Client: A phenylalanine sits on a loop at this site on the transcriptional regulator MraZ. How does my helical minibinder meet it?

The target: MFLGEYKHNLTKGNRLALPSKVRNEIETSEIVLARGFEACILGYQKSTWEEISKTELAKPVSEMEARKIRRQLFSGAILIEIDQQGRVVVPKNLLGYAKIKDEAMVIGAGDHFEIWDSLTWKNYKEENYGSP

The starting binder: SSLVEKAKRQGESFRERFLALGAEEQARRALSQNEAVLRNAKNEEDLEIKLRIYSLFIAHALRKAQ

Structure prediction before any mutation:
Amino acid sequence: MFLGEYKHNLTKGNRLALPSKVRNEIETSEIVLARGFEACILGYQKSTWEEISKTELAKPVSEMEARKIRRQLFSGAILIEIDQQGRVVVPKNLLGYAKIKDEAMVIGAGDHFEIWDSLTWKNYKEENYGSP
Amino acid sequence: SSLVEKAKRQGESFRERFLALGAEEQARRALSQNEAVLRNAKNEEDLEIKLRIYSLFIAHALRKAQ
Repeated sequence: MFLGEYKHNLTKGNRLALPSKVRNEIETSEIVLARGFEACILGYQKSTWEEISKTELAKPVSEMEARKIRRQLFSGAILIEIDQQGRVVVPKNLLGYAKIKDEAMVIGAGDHFEIWDSLTWKNYKEENYGSP
Repeated sequence: SSLVEKAKRQGESFRERFLALGAEEQARRALSQNEAVLRNAKNEEDLEIKLRIYSLFIAHALRKAQ
């Protein structure tokens, strides 16, 4: 279960340390990063990503609708290794998508975690939690 | 459009199901994400694809909350 909010900075080479509370919930040295529905990056354990995508992978590739969904679902995702220091190299295209410059907010979202630009996350919370 | 209205009902349905489990944060996020899908789709075909993907992720999150 992924819980909490953790402020971390990107370091040289677009590296981001995963908070220990996030790392402790990841069973392997691998995660999937993908484009979020908002301007953010989704982070999943590989096994969870496979569970979510299983029904689409079971469909015949000859189906045009299945190909369209697979392209959008899988082309935006990347399998990434967590290094021995608990850091990941975040791809430039995902940083650009989420508009992350240097300070990121890593948040727990139950079955996954998310990586946001800190200011974007602050604005999201104001719009969704504290705004009338 | 009929697809936009169907999408809005789907988002509310997921929100209500999370609320029934006491998952208020997940309910708020499900609705917010549905609205983002509606806002970011380029056309009706793109909306349909994005809604299918949204449904995969939210349905999995709902199953895990149970």

Consultant: That is target Phe37, surrounded by binder Gln33 on helix 2 and Ile53, Tyr54 and Phe57 on helix 3. Every structure and binding effect we discuss is computed, not measured. We compare each mutant with the reference, the best binder so far.

Client: What about valine in place of Glu25, valine in place of Gln33 and tyrosine in place of Lys64?

Consultant: Predicted affinity falls sharply. In the reference, Glu25 hydrogen-bonds to target Tyr129, Gln33 rests against target Phe37, and Lys64 forms a salt bridge with target Glu51. The replacements cannot make that bond or bridge, but the mutant has no reliable placement to inspect.

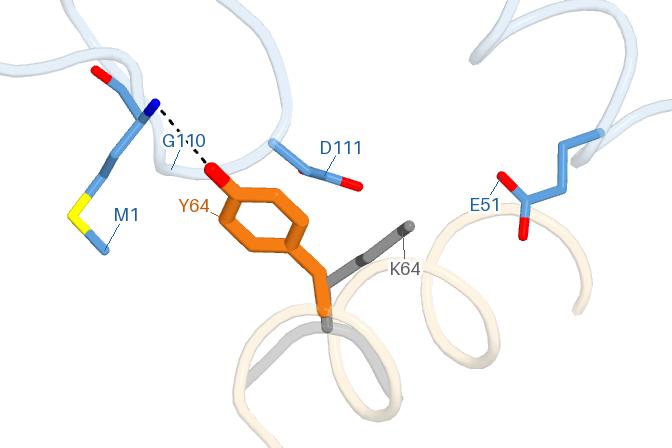
Tyrosine (orange) in place of binder Lys64 (gray), with target Glu51 and Asp111 (blue). Throughout, dashed lines are the polar contacts of just the one model drawn; the discussion ignores those that don't recur across predictions.

Client: And glutamine in place of Arg28, phenylalanine in place of Arg29 and tyrosine in place of Val37?

Consultant: These are predicted to destabilize the complex greatly. Along helix 2, Arg28 lies against target Asn128 and Tyr129, Arg29 pairs with target Glu114, and Val37 grazes target Phe37. Losing the charge pair may matter, though the new contacts are uncertain.

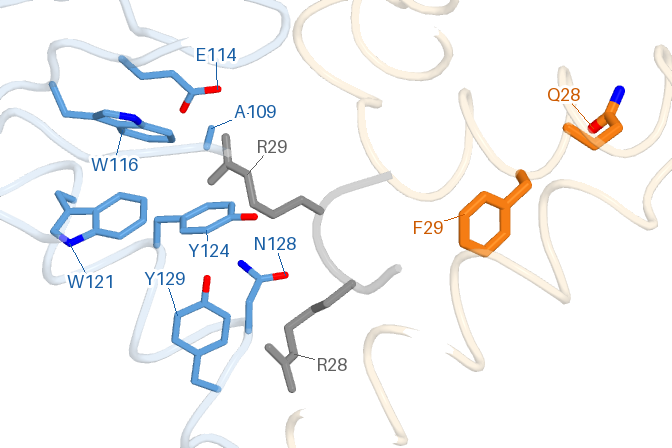
Binder Phe29 and Gln28 overlaid on the earlier pose, with target Glu114, Asn128 and Tyr129.

Client: What of threonine in place of Gln33 with leucine in place of Ile53?

Consultant: The pair scores far below the reference. Both original residues touch target Phe37, and Ile53 also meets target Ile69, Gln72 and Leu73. No dependable arrangement emerges, so the contacts cannot explain why such modest mutations cost so much.

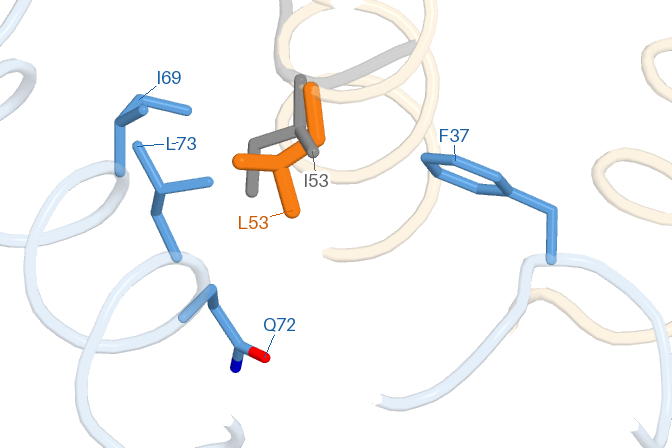
Leucine in place of binder Ile53, with target Phe37, Ile69, Gln72 and Leu73.

Client: Suppose leucine in place of Ile53 comes with serine in place of His60?

Consultant: That mutant is predicted to bind much worse. Leu53 loses target Phe37 while keeping its other neighbors. Ser60 still touches target Ile52 but lacks histidine's hydrogen bonds to target Glu51 and Asp111, perhaps being too short. Binder Lys50 also loses its bond to target Gln72.

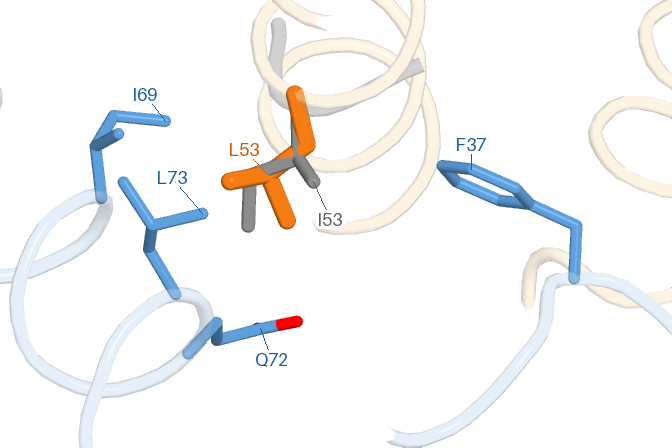
Binder position 53 as isoleucine and leucine, beside target Phe37, Ile69 and Leu73.

Client: How about alanine in place of Ser32 and threonine in place of Gln33?

Consultant: Predicted affinity rises, and this becomes the reference. Ala32 gives up serine's hydrogen bond to target Glu38, but Thr33 takes it over while still touching target Phe37. Binder Arg29 gains a salt bridge to Glu38, plus a hydrogen bond and packing with target Tyr124. That network plausibly outweighs the contacts lost between binder Lys50 and target Gln72, and binder Phe57 and target Leu42. Neither mutation can be credited alone.

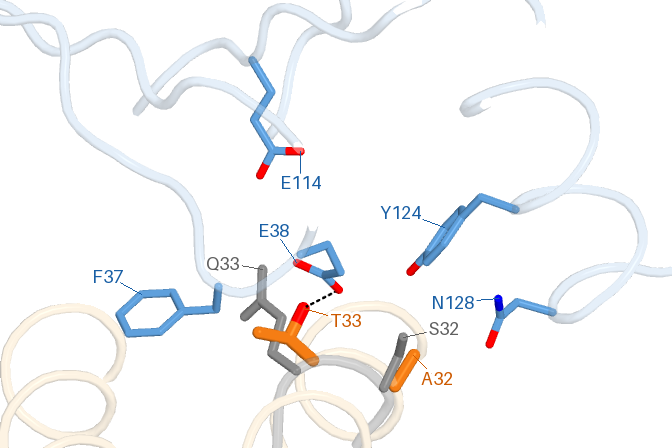
Binder Thr33 and Ala32 replacing glutamine and serine, with target Phe37, Glu38 and Tyr124.

Client: From there, valine in place of Ile49, threonine in place of Ile53 and asparagine in place of Leu56?

Consultant: Together they are predicted to be very damaging. The isoleucines both cover target Ile69 and Gln72, and Leu56 leans on target Glu56. Smaller or more polar side chains probably weaken this hydrophobic face of helix 3, although the mutant's position is unresolved.

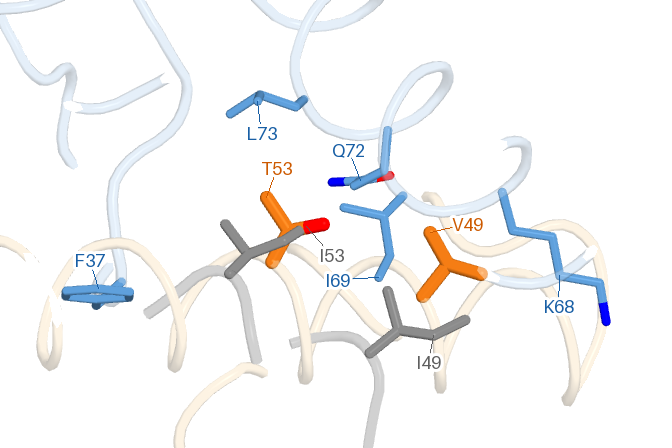
Binder Thr53 and Val49 replacing isoleucines, with target Lys68, Ile69, Gln72 and Leu73.

Client: What happens with aspartate in place of Glu45, tyrosine in place of Ile49 and tyrosine in place of His60?

Consultant: Predicted affinity falls steeply. The shorter Asp45 loses the salt bridge to target Lys68, and Tyr49 trades target Gln72 for Glu65. Tyr60 keeps histidine's packing without its hydrogen bonds to target Glu51 and Asp111, and binder Lys64 leaves Asp111. Added bulk seems a poor substitute for those polar links.

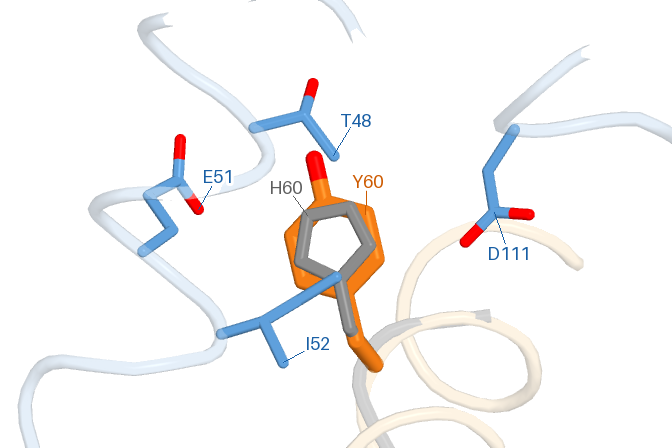
Tyrosine in place of binder His60, with target Thr48, Glu51, Ile52 and Asp111.

Client: And phenylalanine in place of Arg29, phenylalanine in place of Ala36 and lysine in place of Ala61?

Consultant: This scores far below the reference. Where Ala36 touches target Glu38, Phe36 also reaches target Phe37, Ala39 and Tyr97, and binder Asp46 and Lys50 gain bonds to target Gln72. But Phe29 loses arginine's whole network, Lys61 finds no steady partner, and binder Glu25 and Arg28 release target Tyr129. The losses apparently dominate.

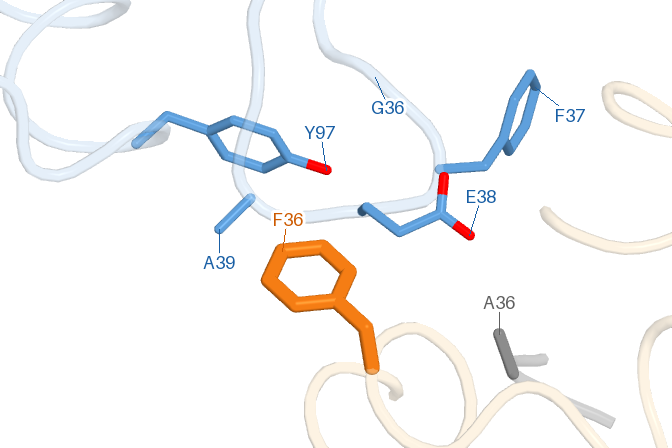
Phenylalanine in place of binder Ala36, the old binder overlaid on the new pose, with target Phe37, Glu38 and Tyr97.

Client: What about valine in place of Ile53 and phenylalanine in place of Leu56?

Consultant: They are predicted to destabilize the complex severely, leaving its geometry unclear. Valine may underfill isoleucine's space by target Phe37 and Leu73, or the ring may fit badly where leucine meets target Glu56.

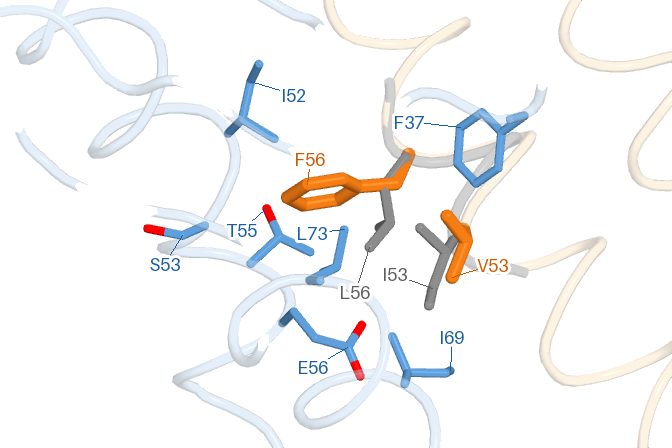
Binder Val53 and Phe56 replacing isoleucine and leucine, with target Phe37, Glu56 and Leu73.

Client: Consider valine in place of Arg28, tyrosine in place of Arg29 and arginine in place of Ile53.

Consultant: The mutant is predicted to bind far worse, with no trustworthy placement. It removes Arg28 from target Tyr129 and Arg29 from target Glu38 and Glu114. It also puts a charge where isoleucine has mostly hydrophobic neighbors, which is likely costly.

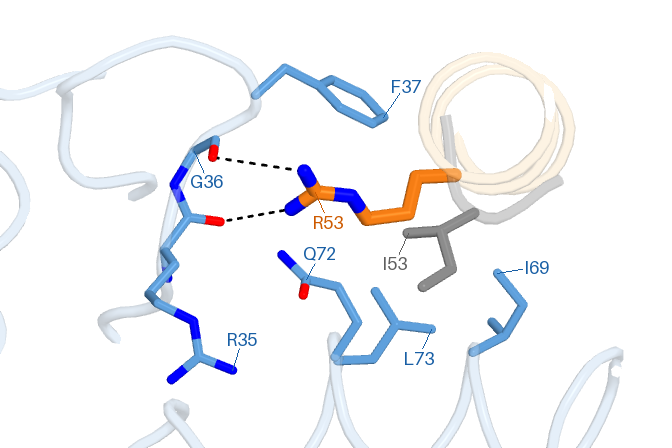
Arginine in place of binder Ile53, with target Phe37, Ile69 and Leu73.

Client: How do valine in place of Ala32 and glutamate in place of Lys64 fare?

Consultant: They are predicted to be highly damaging. Ala32 only brushes target Glu38, Tyr124 and Asn128, while Lys64 lies against target Asp111. Glutamate could repel that acid and nearby target Glu51, but no firm structure confirms it.

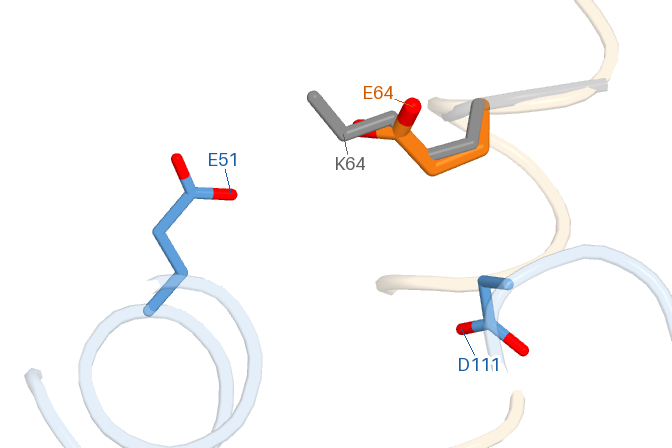
Glutamate in place of binder Lys64, with target Glu51 and Asp111.

Client: What about arginine in place of Lys6, serine in place of Asn34 and leucine in place of Ile53?

Consultant: This combination is predicted to stabilize the complex and becomes the reference. Binder positions 6 and 34 have no steady target contact before or after. Leu53 keeps target Phe37, Gln72 and Leu73 but loses Ile69. Binder Leu56 shifts from target Glu56 to the hydrophobic Ile52, while binder His60 loses packing against target Thr48 and Asp111. These contacts do not clearly explain the gain. Given its earlier outcomes, leucine's effect may depend on the accompanying residues.

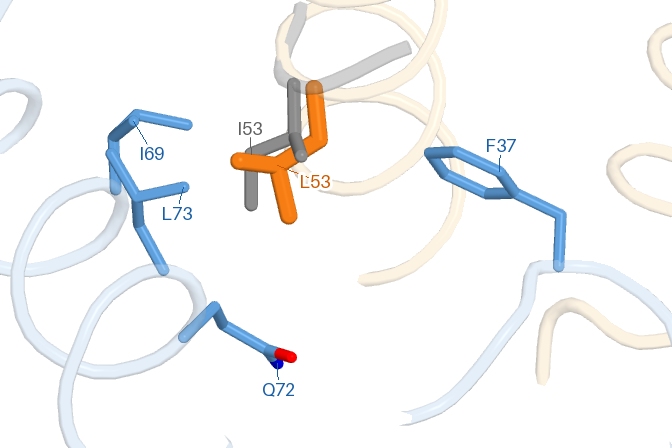
Leucine in place of binder Ile53, among target Phe37, Ile69, Gln72 and Leu73.

Client: On that reference, asparagine in place of Glu25 and valine in place of Ala32?

Consultant: Predicted affinity falls. Val32 sits more fully against target Tyr124 and Asn128, and binder His60 regains its packing. However, Asn25 loses the hydrogen bond to target Tyr129, and binder Asn40 loses one to the backbone of target Phe37. Those bonds may be worth more than the packing.

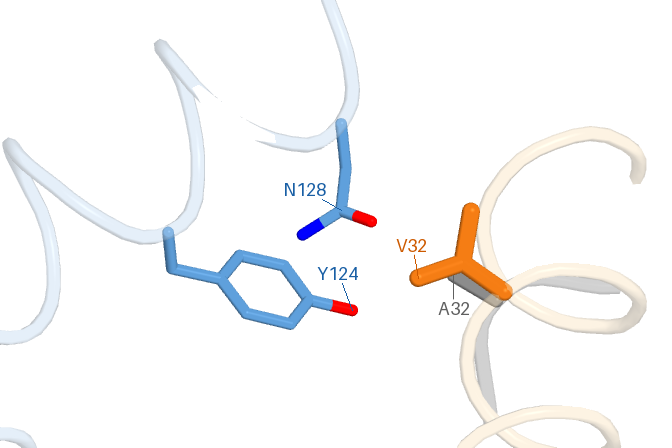
Valine in place of binder Ala32, with target Tyr124 and Asn128.

Client: And tyrosine in place of Thr33 with asparagine in place of Phe57?

Consultant: That scores far below the reference and cannot be placed reliably. Phe57 occupies a hydrophobic pocket of target Phe37, Tyr44, Trp49, Ile52 and Leu73, which a small amide should suit poorly. Tyrosine may also be too large to reproduce threonine's bond to target Glu38.

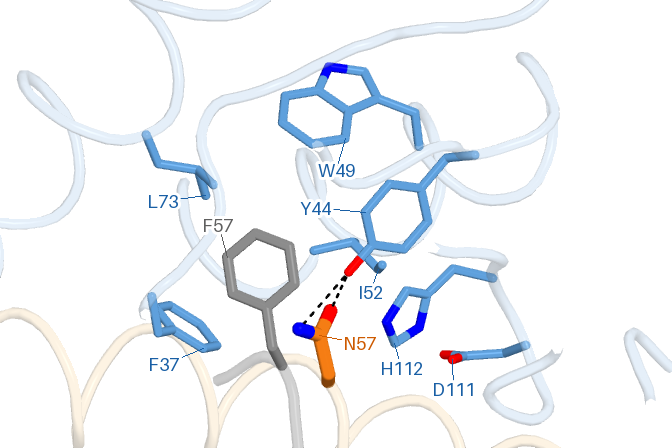
Asparagine in place of binder Phe57, with target Phe37, Tyr44, Trp49, Ile52 and Leu73.

Client: What of leucine in place of Arg29, glycine in place of Ala32 and alanine in place of Phe57?

Consultant: This mutant is predicted to bind much worse. Its contacts are uncertain, but leucine cannot form arginine's salt bridges, alanine would leave the phenylalanine's pocket largely empty, and glycine tends to loosen helices. Any of these could contribute.

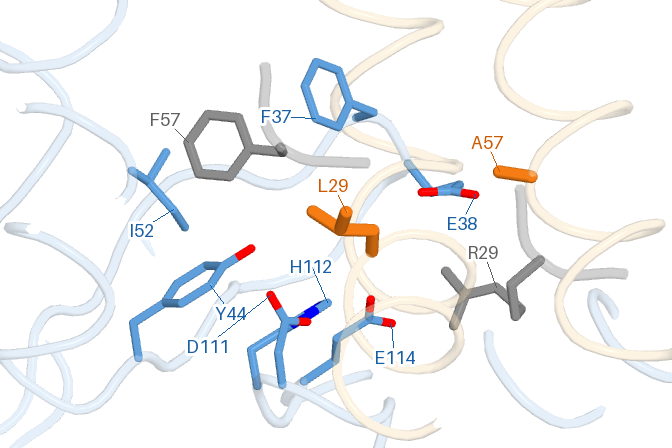
Binder Ala57 and Leu29 overlaid on the earlier pose, with target Phe37, Glu38, Tyr44 and Glu114.

Client: Suppose glutamine in place of Glu45, leucine in place of Glu48 and valine in place of Leu53?

Consultant: Predicted affinity falls a long way, and no clear binding arrangement remains. Glu48 has no steady partner to lose. Glutamine removes the charge that pairs with target Lys68, and valine may fall short of leucine's contacts with target Phe37 and Leu73.

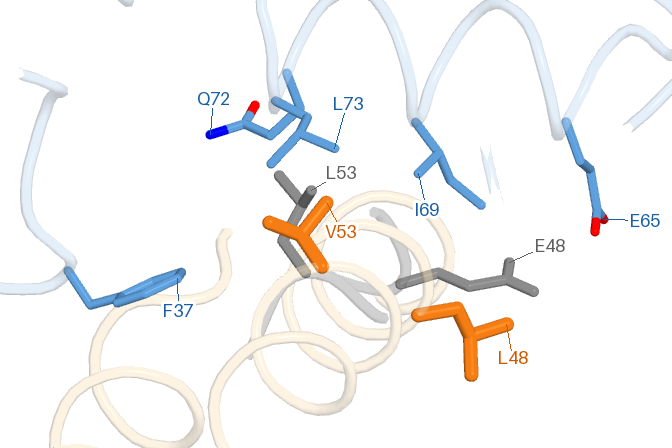
Binder Val53 and Leu48 replacing leucine and glutamate, with target Phe37, Glu65 and Leu73.

Client: How about serine in place of Ala36 and threonine in place of Asp46?

Consultant: The pair scores below the reference. Ser36 still touches target Glu38, while Thr46 loses a glancing contact with target Gln72. Binder His60 recovers packing, but binder Asn40 again loses its bond to the target backbone, a possible indirect cause.

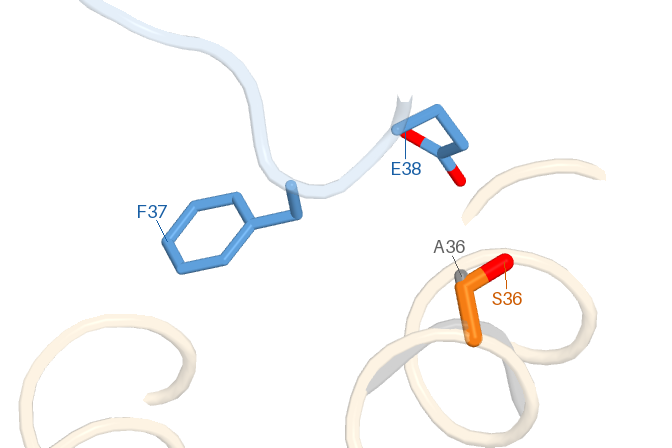
Serine in place of binder Ala36, with target Phe37 and Glu38.

Client: And alanine in place of Glu35, proline in place of Glu45 and tyrosine in place of Arg52?

Consultant: They are predicted to be strongly damaging. Glu35 has no stable target contact, but Glu45 pairs with target Lys68, and Arg52 with target Glu65 despite the like charge of nearby target Lys59. Both bridges would go, and proline may disturb helix 3, though the resulting structure is uncertain.

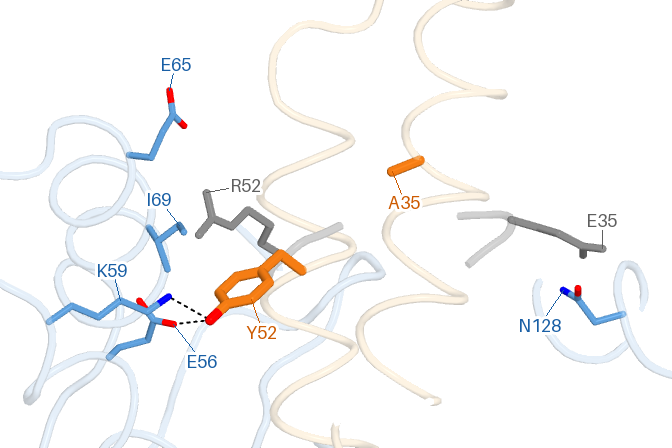
Binder Tyr52 and Ala35 replacing arginine and glutamate, with target Lys59, Glu65 and Asn128.

Client: What about glutamine in place of Glu25, asparagine in place of Ile49 and valine in place of Leu53?

Consultant: These are predicted to destabilize the complex greatly, with no convincing fit. Glutamine might weaken the bond to target Tyr129. Asparagine and valine probably thin the hydrophobic cover over target Ile69 and Leu73. The reference stands.

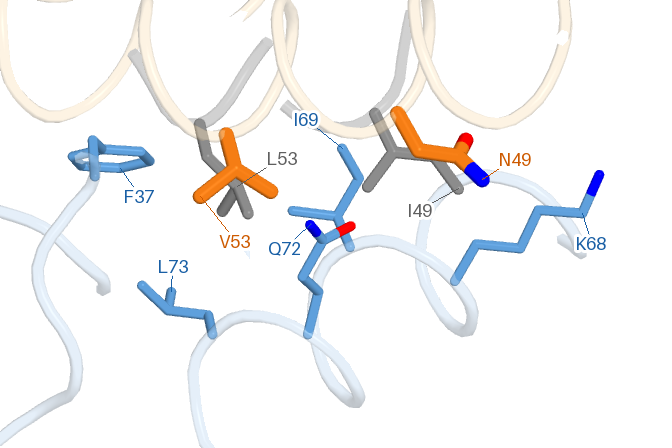
Binder Val53 and Asn49 replacing leucine and isoleucine, with target Phe37, Ile69 and Leu73.

Client: Which design is best overall?

Consultant: The one carrying Arg6, Ala32, Thr33, Ser34 and Leu53. It is predicted to bind far better than the start, with a confidently modelled interface.

Its sequence: SSLVERAKRQGESFRERFLALGAEEQARRALATSEAVLRNAKNEEDLEIKLRLYSLFIAHALRKAQ

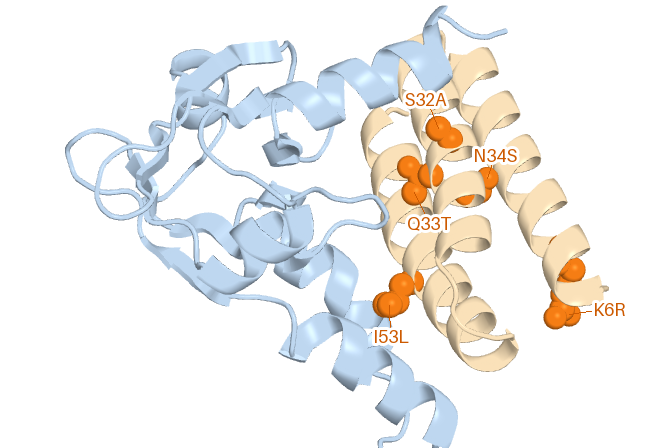
The final complex, with the target pale blue, the binder pale orange and side chains that differ from the start as orange spheres.

Client: So what does this target want from a binder?

Consultant: The predictions favor a hydrophobic face on binder helix 3: Phe57 in the pocket beside target Phe37, Tyr54 against that same ring, Ile49 over target Ile69, and leucine or isoleucine at 53, depending on context.

Around it they favor matched polar partners. Binder Arg29 bridges target Glu38 and Glu114, while binder Thr33, next to a small Ala32, also bonds to Glu38. Binder Asn40 holds the backbone of target Phe37, and binder His60 bonds to target Glu51 and Asp111. Binder Glu25, Glu45 and Arg52 meet target Tyr129, Lys68 and Glu65, respectively.

They disfavor smaller, polar or charged residues at binder position 53, shrinking Phe57, an acid at 64, and trading polar links for bulk. Every mutant combines mutations, so these preferences for single positions remain inferences.